# Substitutions in a minibinder against a Thioalkalivibrio protein

The target is an integrating conjugative element protein from Thioalkalivibrio.

Target sequence: MIAMLLLVGISPASADPGQIEVFVTTGTTVSTTPADRRGIPIEIHHVDAVDRATEALSQGLPADPEAAAAIAQERLDARAHRDLEAAYDPLLRAYRLNIEQVPAIVFDGQAVVYGTTDLARGLREYERWRQ

Starting binder: MESEAQRRARLIIKLEAAEILVPEVVGGDPDVKERFSEALRRAARAFERRDPRARRRALQFLEIIFDEFGLDRGERRLLRAIFLSLLR

This is the structural model for those sequences.
């Protein structure tokens, strides 16, 4: 009964993760092509976003100490606070996922591959992990 | 390279950024906030003095606070990162 075997051989549910999150520092290149090719949503989190935001606020200060401090205080307005809060989002997401180091590739908020930004390699590791 | 004025202004900005994060990590408990504000002040003094012993003591004080309030591994890692940024 060959037809009976074909009916029982129902394909497994999708092997692909529902989402990928990559945690890196700014300046690390991540090719999204392996995820895009498979239609997997991907988000890249730059865990140094706060450092970059504080550095940007610190640019162009005068040599006079009193003037520089006054400008820094003026720059810390409501918009700067919102920008700093947003800049913490990558760190807070990493904290919630218990990410211990970067680079990290996270699949479905559950499986983590450390030490690479190569999504094709990460996907092969994910597939092995699921077995 | 960095003038004293630029260094002080950057410290002001870094301290404000740290103050924004603390409630997000540990909640709004006034006792926890006060203890972390004290730790941040110690870090700021170590930064201003360029004193390696003061920097080490500020980090040690941070670890005491972590134990005092029973912070988990992720909370400690995040707050350490902020303190190390300030002490840089």
């Amino acid at each position: 009964m060959i037809a009976m075997l074909l009916l029982v051989g129902i394909s497994p549910a999708s092997a692909d993760p529902g989402q990928i999150e990559v945690f890196v520092t700014t300046g690390t290149t991540v090719s999204t092509t392996p995820a895009d090719r498979r239609g997997i949503p991907i988000e890249i989190h730059h865990v140094d976003a706060v450092d970059r935001a504080t550095e940007a606020l610190s640019q162009g200060l005068p040599a006079d100490p009193e003037a520089a401090a006054a400008i820094a205080q003026e720059r810390l307005d409501a918009r700067a606070h919102r920008d700093l809060e947003a800049a913490y989002d990558p760190l807070l997401r990493a904290y919630r996922l218990n990410i211990e180091q970067v680079p990290a590739i996270v699949f479905d908020g559950q499986a983590v591959v450390y030490g690479t930004t190569d999504l094709a390699r990460g996907l092969r590791e994910y597939e092995r992990w699921r077995q | 390279m960095e003038s004293e004025a630029q260094r002080r202004a950057r410290l002001i900005i870094k301290l404000e950024a740290a103050e924004i994060l603390v409630p997000e990590v540990v909640g709004g408990d006034p006792d926890v906030k006060e203890r972390f504000s004290e730790a941040l002040r110690r870090a700021a003094r170590a930064f201003e003095r360029r004193d390696p012993r003061a920097r080490r003591r500020a980090l040690q004080f941070l670890e005491i606070i972590f134990d005092e309030f029973g912070l988990d591994r992720g909370e400690r890692r995040l707050l350490r990162a902020i303190f190390l940024s300030l002490l840089r």

All structures and binding outcomes here were predicted by computation, and none was measured.

## I13A

I13A was predicted to weaken binding. In the binder's first helix, Ile13 had packed against target Thr54, Leu57, Ser58, Ala72 and Leu76. Alanine probably left this largely hydrophobic patch underfilled, and the mutant had no reliable pose.

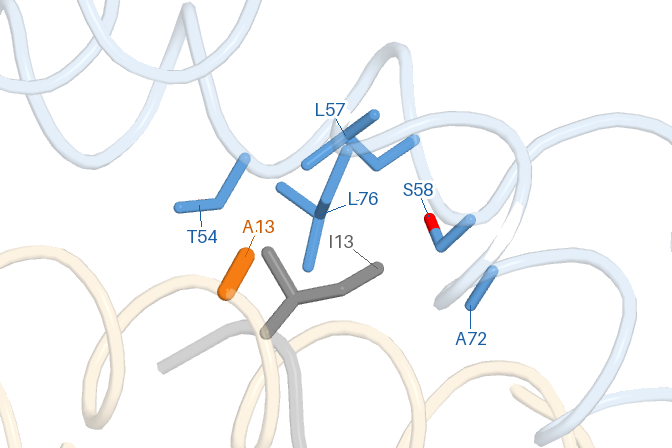
I13A near target Thr54, Leu57, Ser58, Ala72 and Leu76, with the old side chain gray, the new one orange and target residues blue. Here and below, any dashes link polar atoms that lie close in one sampled model; some don't hold up in repeat predictions, and the text doesn't count them.

## A9W/E75F

The calculation strongly disfavored A9W/E75F. Binder Ala9 had fitted against target Leu61 and Ala68, while Glu75, in the binder's fourth helix, lay against target Tyr95. Tryptophan may have been too bulky, but without a dependable complex or single mutants, neither substitution could be blamed alone.

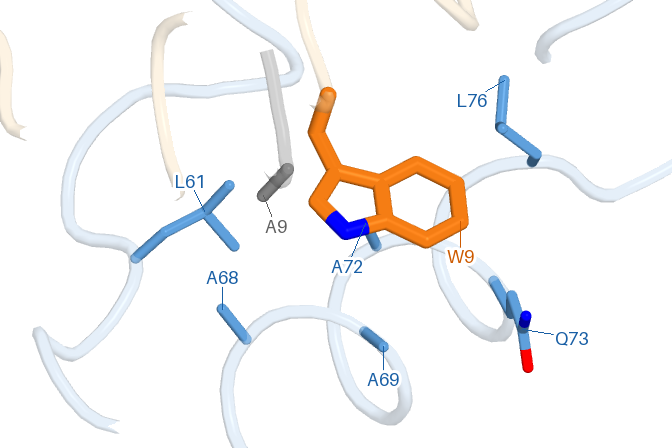
A9W with target Leu61, Ala68, Ala69 and Ala72.

## V25E

Predicted binding was much weaker with V25E, and its placement was uncertain. Binder Val25 had only grazed target Leu92, so lost contact explained little. A charge may have been unwelcome beside that leucine or within the binder's own fold.

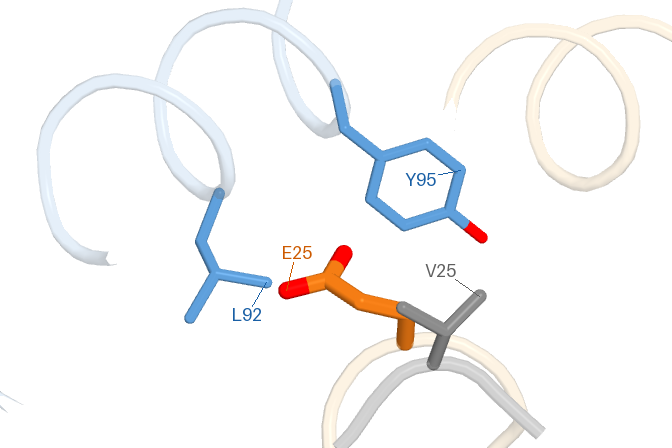
V25E laid onto the earlier design's pose, near target Leu92 and Tyr95.

## I13E/L21I

I13E/L21I was expected to hurt binding badly and yielded no convincing pose. It put a carboxylate in place of the well-packed binder Ile13 and reshaped binder Leu21, which had rested on target Tyr88 and Leu92. Burying a charge seemed the likelier problem, though the effects were not separated.

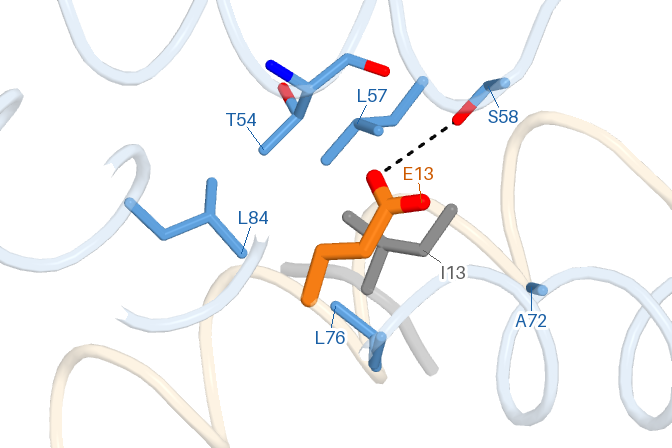
I13E among target Thr54, Leu57, Ala72 and Leu76.

## A9L/R73K

A9L/R73K was predicted to weaken binding sharply, leaving the pose unresolved. Leucine added bulk where binder Ala9 had met target Leu61 and Ala68. Lysine kept the charge of binder Arg73, which had formed a salt bridge with target Glu100, so crowding at position 9 was the more plausible cause.

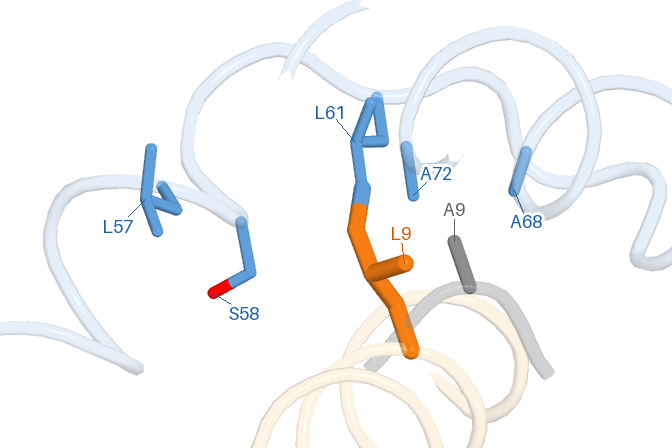
A9L beside target Leu57, Leu61 and Ala68.

## A17L

A17L left predicted binding about the same. Binder Ala17 had touched target Leu84 and made a backbone hydrogen bond to target Tyr88. Leucine packed on both and on target Glu85, but the pose shifted and binder Ala5 lost target Pro65. Gains and losses apparently cancelled, and the starting design remained the incumbent.

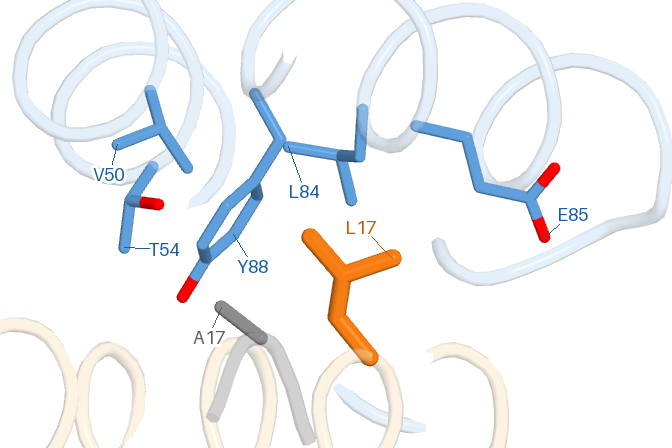
A17L with target Leu84, Glu85 and Tyr88.

## A9L/A17E

Predicted binding fell steeply with A9L/A17E, and no trustworthy pose emerged. The mutant again enlarged binder Ala9, while placing an acid at binder position 17, near target Leu84 and Glu85. Crowding, charge repulsion or both could have been responsible.

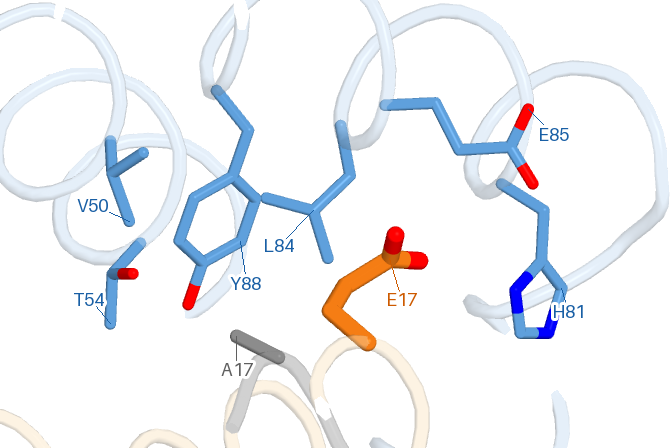
A17E near target Leu84, Glu85 and Tyr88.

## R10S/A18T

R10S/A18T was disfavored by the calculation. Binder Arg10 had leaned on target Ser58, and binder Ala18 had just brushed target Tyr88. Serine has less reach, and both new residues suit helices less well, but the uncertain pose left the cause open.

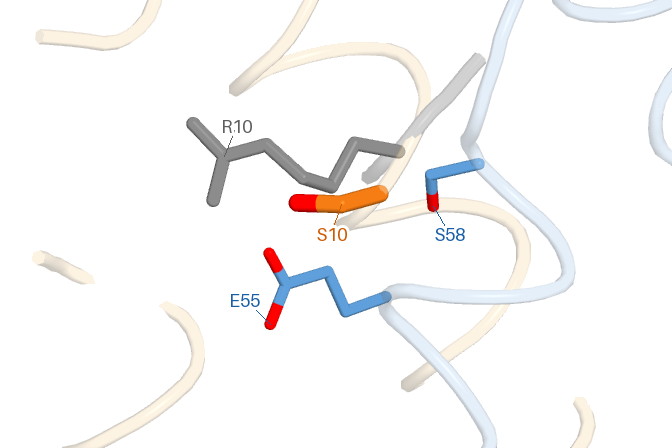
R10S near target Glu55 and Ser58.

## R73P

R73P made little difference to predicted binding and was not kept. Proline gave up the salt bridge to target Glu100 and made no lasting contact, while binder Arg8 paired with target Glu66. The original bridge therefore appeared dispensable, or at least replaceable.

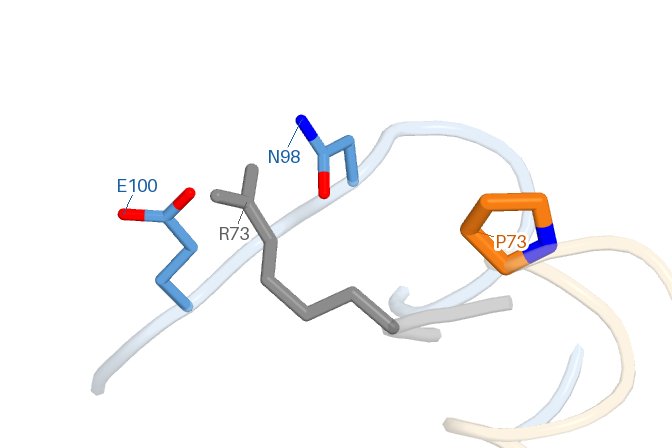
R73P with target Asn98 and Glu100.

## L21D

L21D was expected to hurt binding severely. Binder Leu21 had covered target Tyr88 and Leu92, and a short, charged aspartate is a poor partner for such nonpolar surfaces. That mismatch probably explained why the mutant found no credible pose.

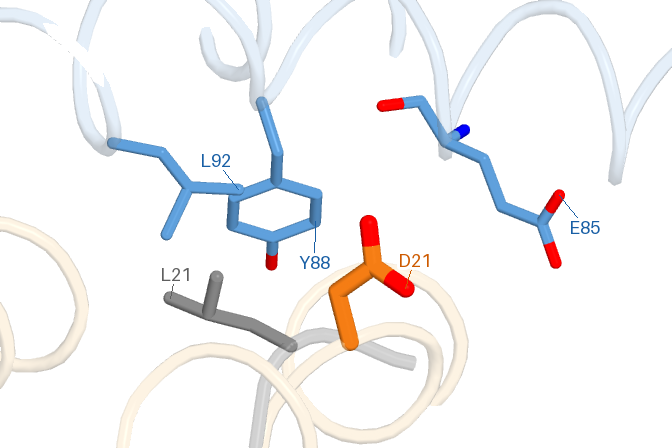
L21D near target Glu85, Tyr88 and Leu92.

## I13R

The calculation heavily disfavored I13R and could not place the mutant reliably. Arginine brought length and charge to the patch around target Leu57, Ala72 and Leu76. Together with the alanine and glutamate mutants, this suggested that binder position 13 needed a substantial hydrophobic side chain.

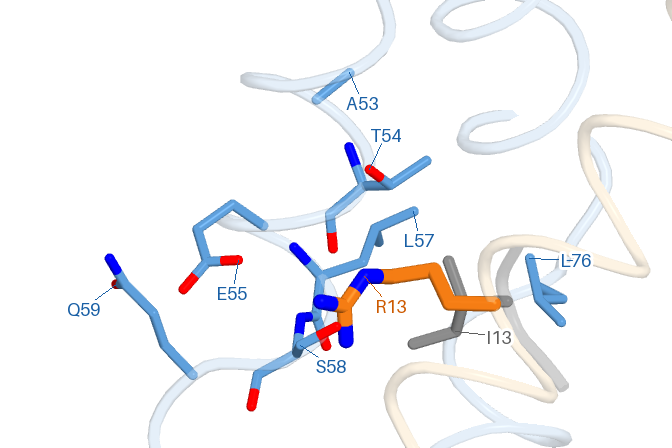
I13R laid onto the earlier design's pose, among target Thr54, Leu57, Ser58 and Leu76.

## A5G

A5G was predicted to strengthen binding and became the incumbent. Ala5, early in the binder's first helix, had packed on target Pro65. Glycine instead formed a backbone-to-backbone hydrogen bond with target Ala63, while binder Ser3 and Glu4 picked up target Ala63 and Pro65, respectively. Removing the methyl group perhaps let this end settle against the target loop.

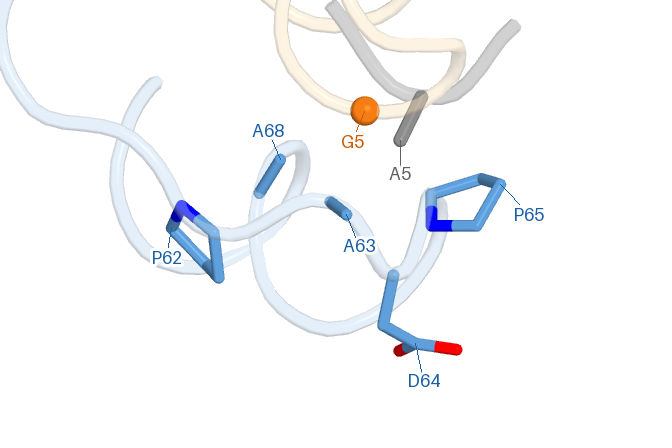
A5G beside target Pro62, Ala63 and Pro65.

## E24L/A81D

Predicted binding was much stronger with E24L/A81D, so both substitutions joined A5G in the incumbent. Neither binder Glu24 nor Ala81 had made a consistent target contact. In the first helix, Leu24 now packed on target Glu85, Tyr88 and Leu92, and in the fourth, Asp81 formed a hydrogen bond with target Tyr95.

Leucine plausibly extended the hydrophobic face while removing an acid near target Glu85, and aspartate can accept a bond from a tyrosine hydroxyl. Their separate contributions were unknown. The gain came despite some lost packing at binder Ile13 and Ala17.

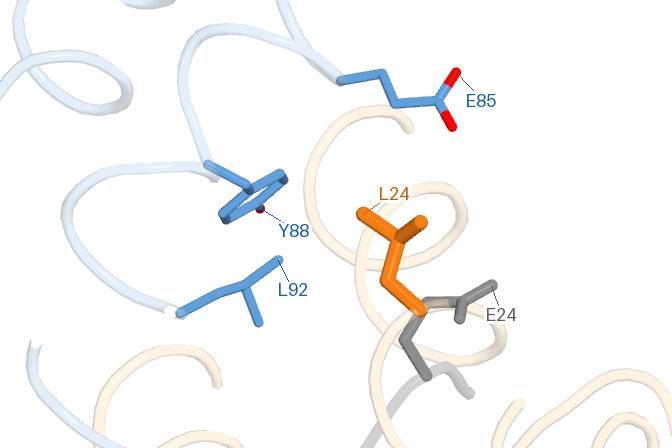
E24L with target Glu85, Tyr88 and Leu92.

## I20Y

I20Y was predicted to weaken binding greatly relative to the new incumbent. Binder Ile20 had nestled among target His81, Leu84, Glu85 and Tyr88, whereas tyrosine retained only Glu85. The long, rigid ring probably could not fit a space that suited a compact aliphatic group.

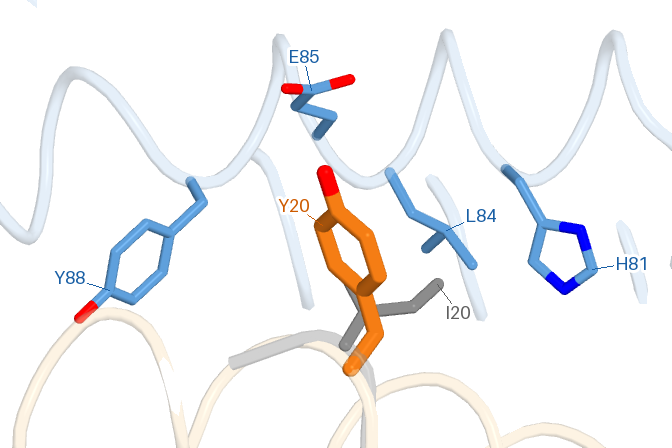
I20Y with target His81, Leu84, Glu85 and Tyr88.

## L78F

The calculation favored L78F, which was carried forward. Leu78, in the binder's fourth helix, had touched target Leu91 and Tyr95. Phenylalanine kept both and reached target Leu92, suggesting room for a broader hydrophobic group. Farther away, binder Gln6 gained contacts with target Pro62 and Ala63, although binder Ala9 lost target Leu61.

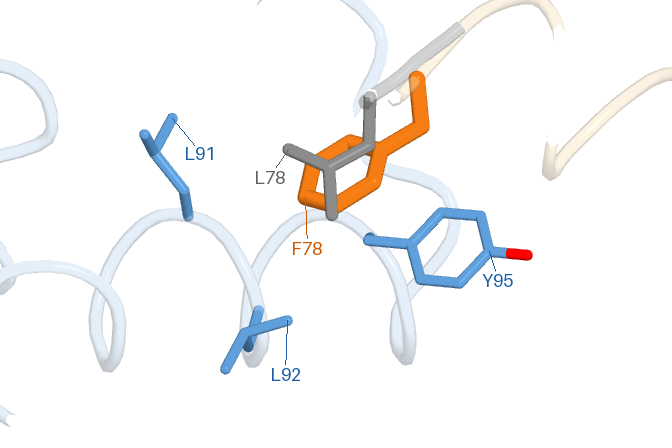
L78F with target Leu91, Leu92 and Tyr95.

## S85D

S85D was expected to hurt binding. Ser85, also in the binder's fourth helix, had been in slight contact with target Asp51. Aspartate brought two negative charges together, and they probably repelled. Binder Ser3 and Gln6 also lost hydrogen bonds to the target loop, though neighboring residues gained contacts there.

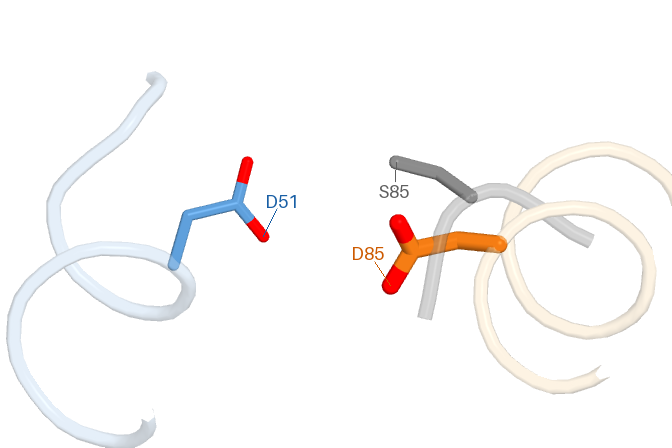
S85D near target Asp51.

## S3T

Predicted binding was essentially unchanged by S3T, so the incumbent stayed. In the binder's opening loop, Ser3 had packed on target Ala63 and hydrogen-bonded to its backbone. Threonine kept only the packing, suggesting that the bond mattered little.

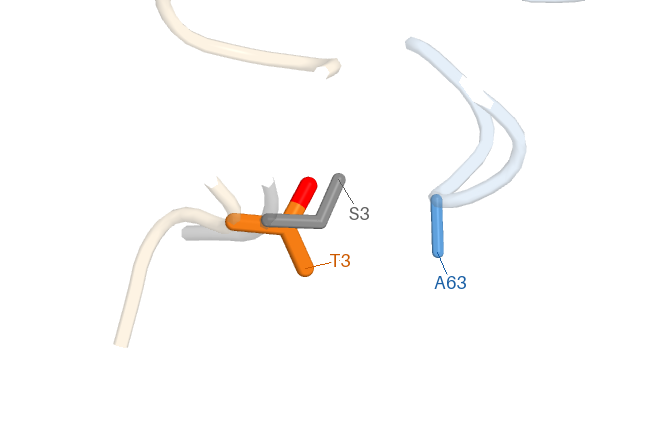
S3T beside target Ala63.

## V32L

V32L was strongly disfavored by the calculation. Neither residue at this position in the binder's second helix made a persistent target contact, so direct contacts offered no explanation. Binder Gln6 lost target Pro62 and Ala63, and binder Ile82 lost target Leu91, possibly because the binder's own packing changed.

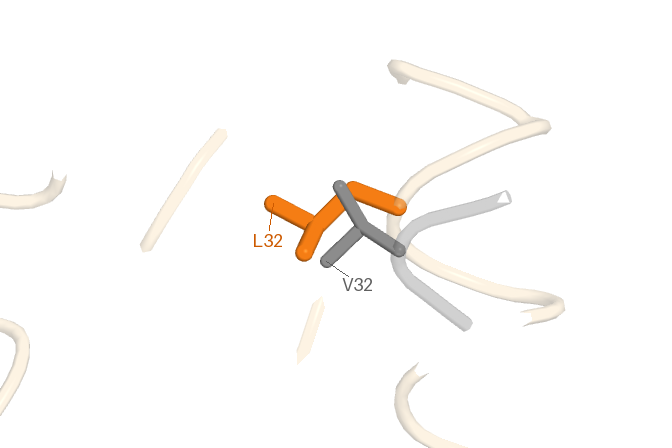
V32L, with no target residue close enough to be drawn.

## The resulting design

The best design carried A5G/E24L/L78F/A81D. Its interface was confidently modelled, and its predicted binding was much stronger than that of the starting binder.

Final binder: MESEGQRRARLIIKLEAAEILVPLVVGGDPDVKERFSEALRRAARAFERRDPRARRRALQFLEIIFDEFGLDRGERRFLRDIFLSLLR

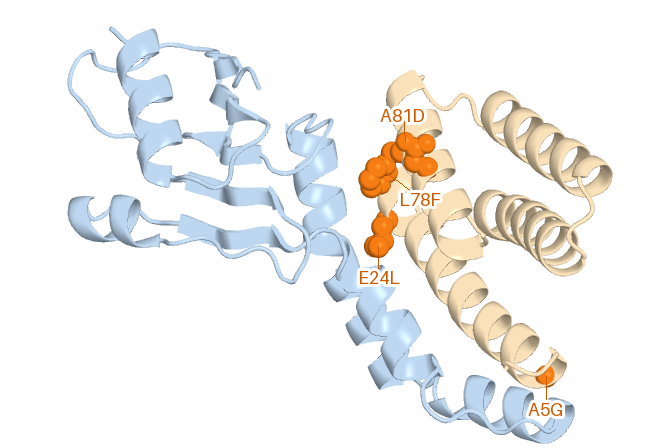
The whole final complex, with the target pale blue, the binder pale orange and side chains that differ from the start as orange spheres.

## What this target wants from a binder

The predictions favored a hydrophobic stripe along the binder's first helix: Ile13 against target Leu57, Ala72 and Leu76, Ile20 against target Leu84 and its neighbors, and Leu21 on target Tyr88. Leu24 extended the stripe to target Leu92, though it was tested only alongside Asp81, whose hydrogen bond was not among the final model's contacts. Aromatic bulk suited binder position 78, facing target Leu91, Leu92 and Tyr95, while glycine suited binder position 5, beside the target loop.

On the binder, the calculations argued against shrinking or charging Ile13, tyrosine at 20, acids at 21, 25 or 85, and enlarging Val32. Keeping position 9 small also looked prudent, although that evidence came only from double mutants. Positions 3, 17 and 73 each tolerated a substitution without a predicted gain.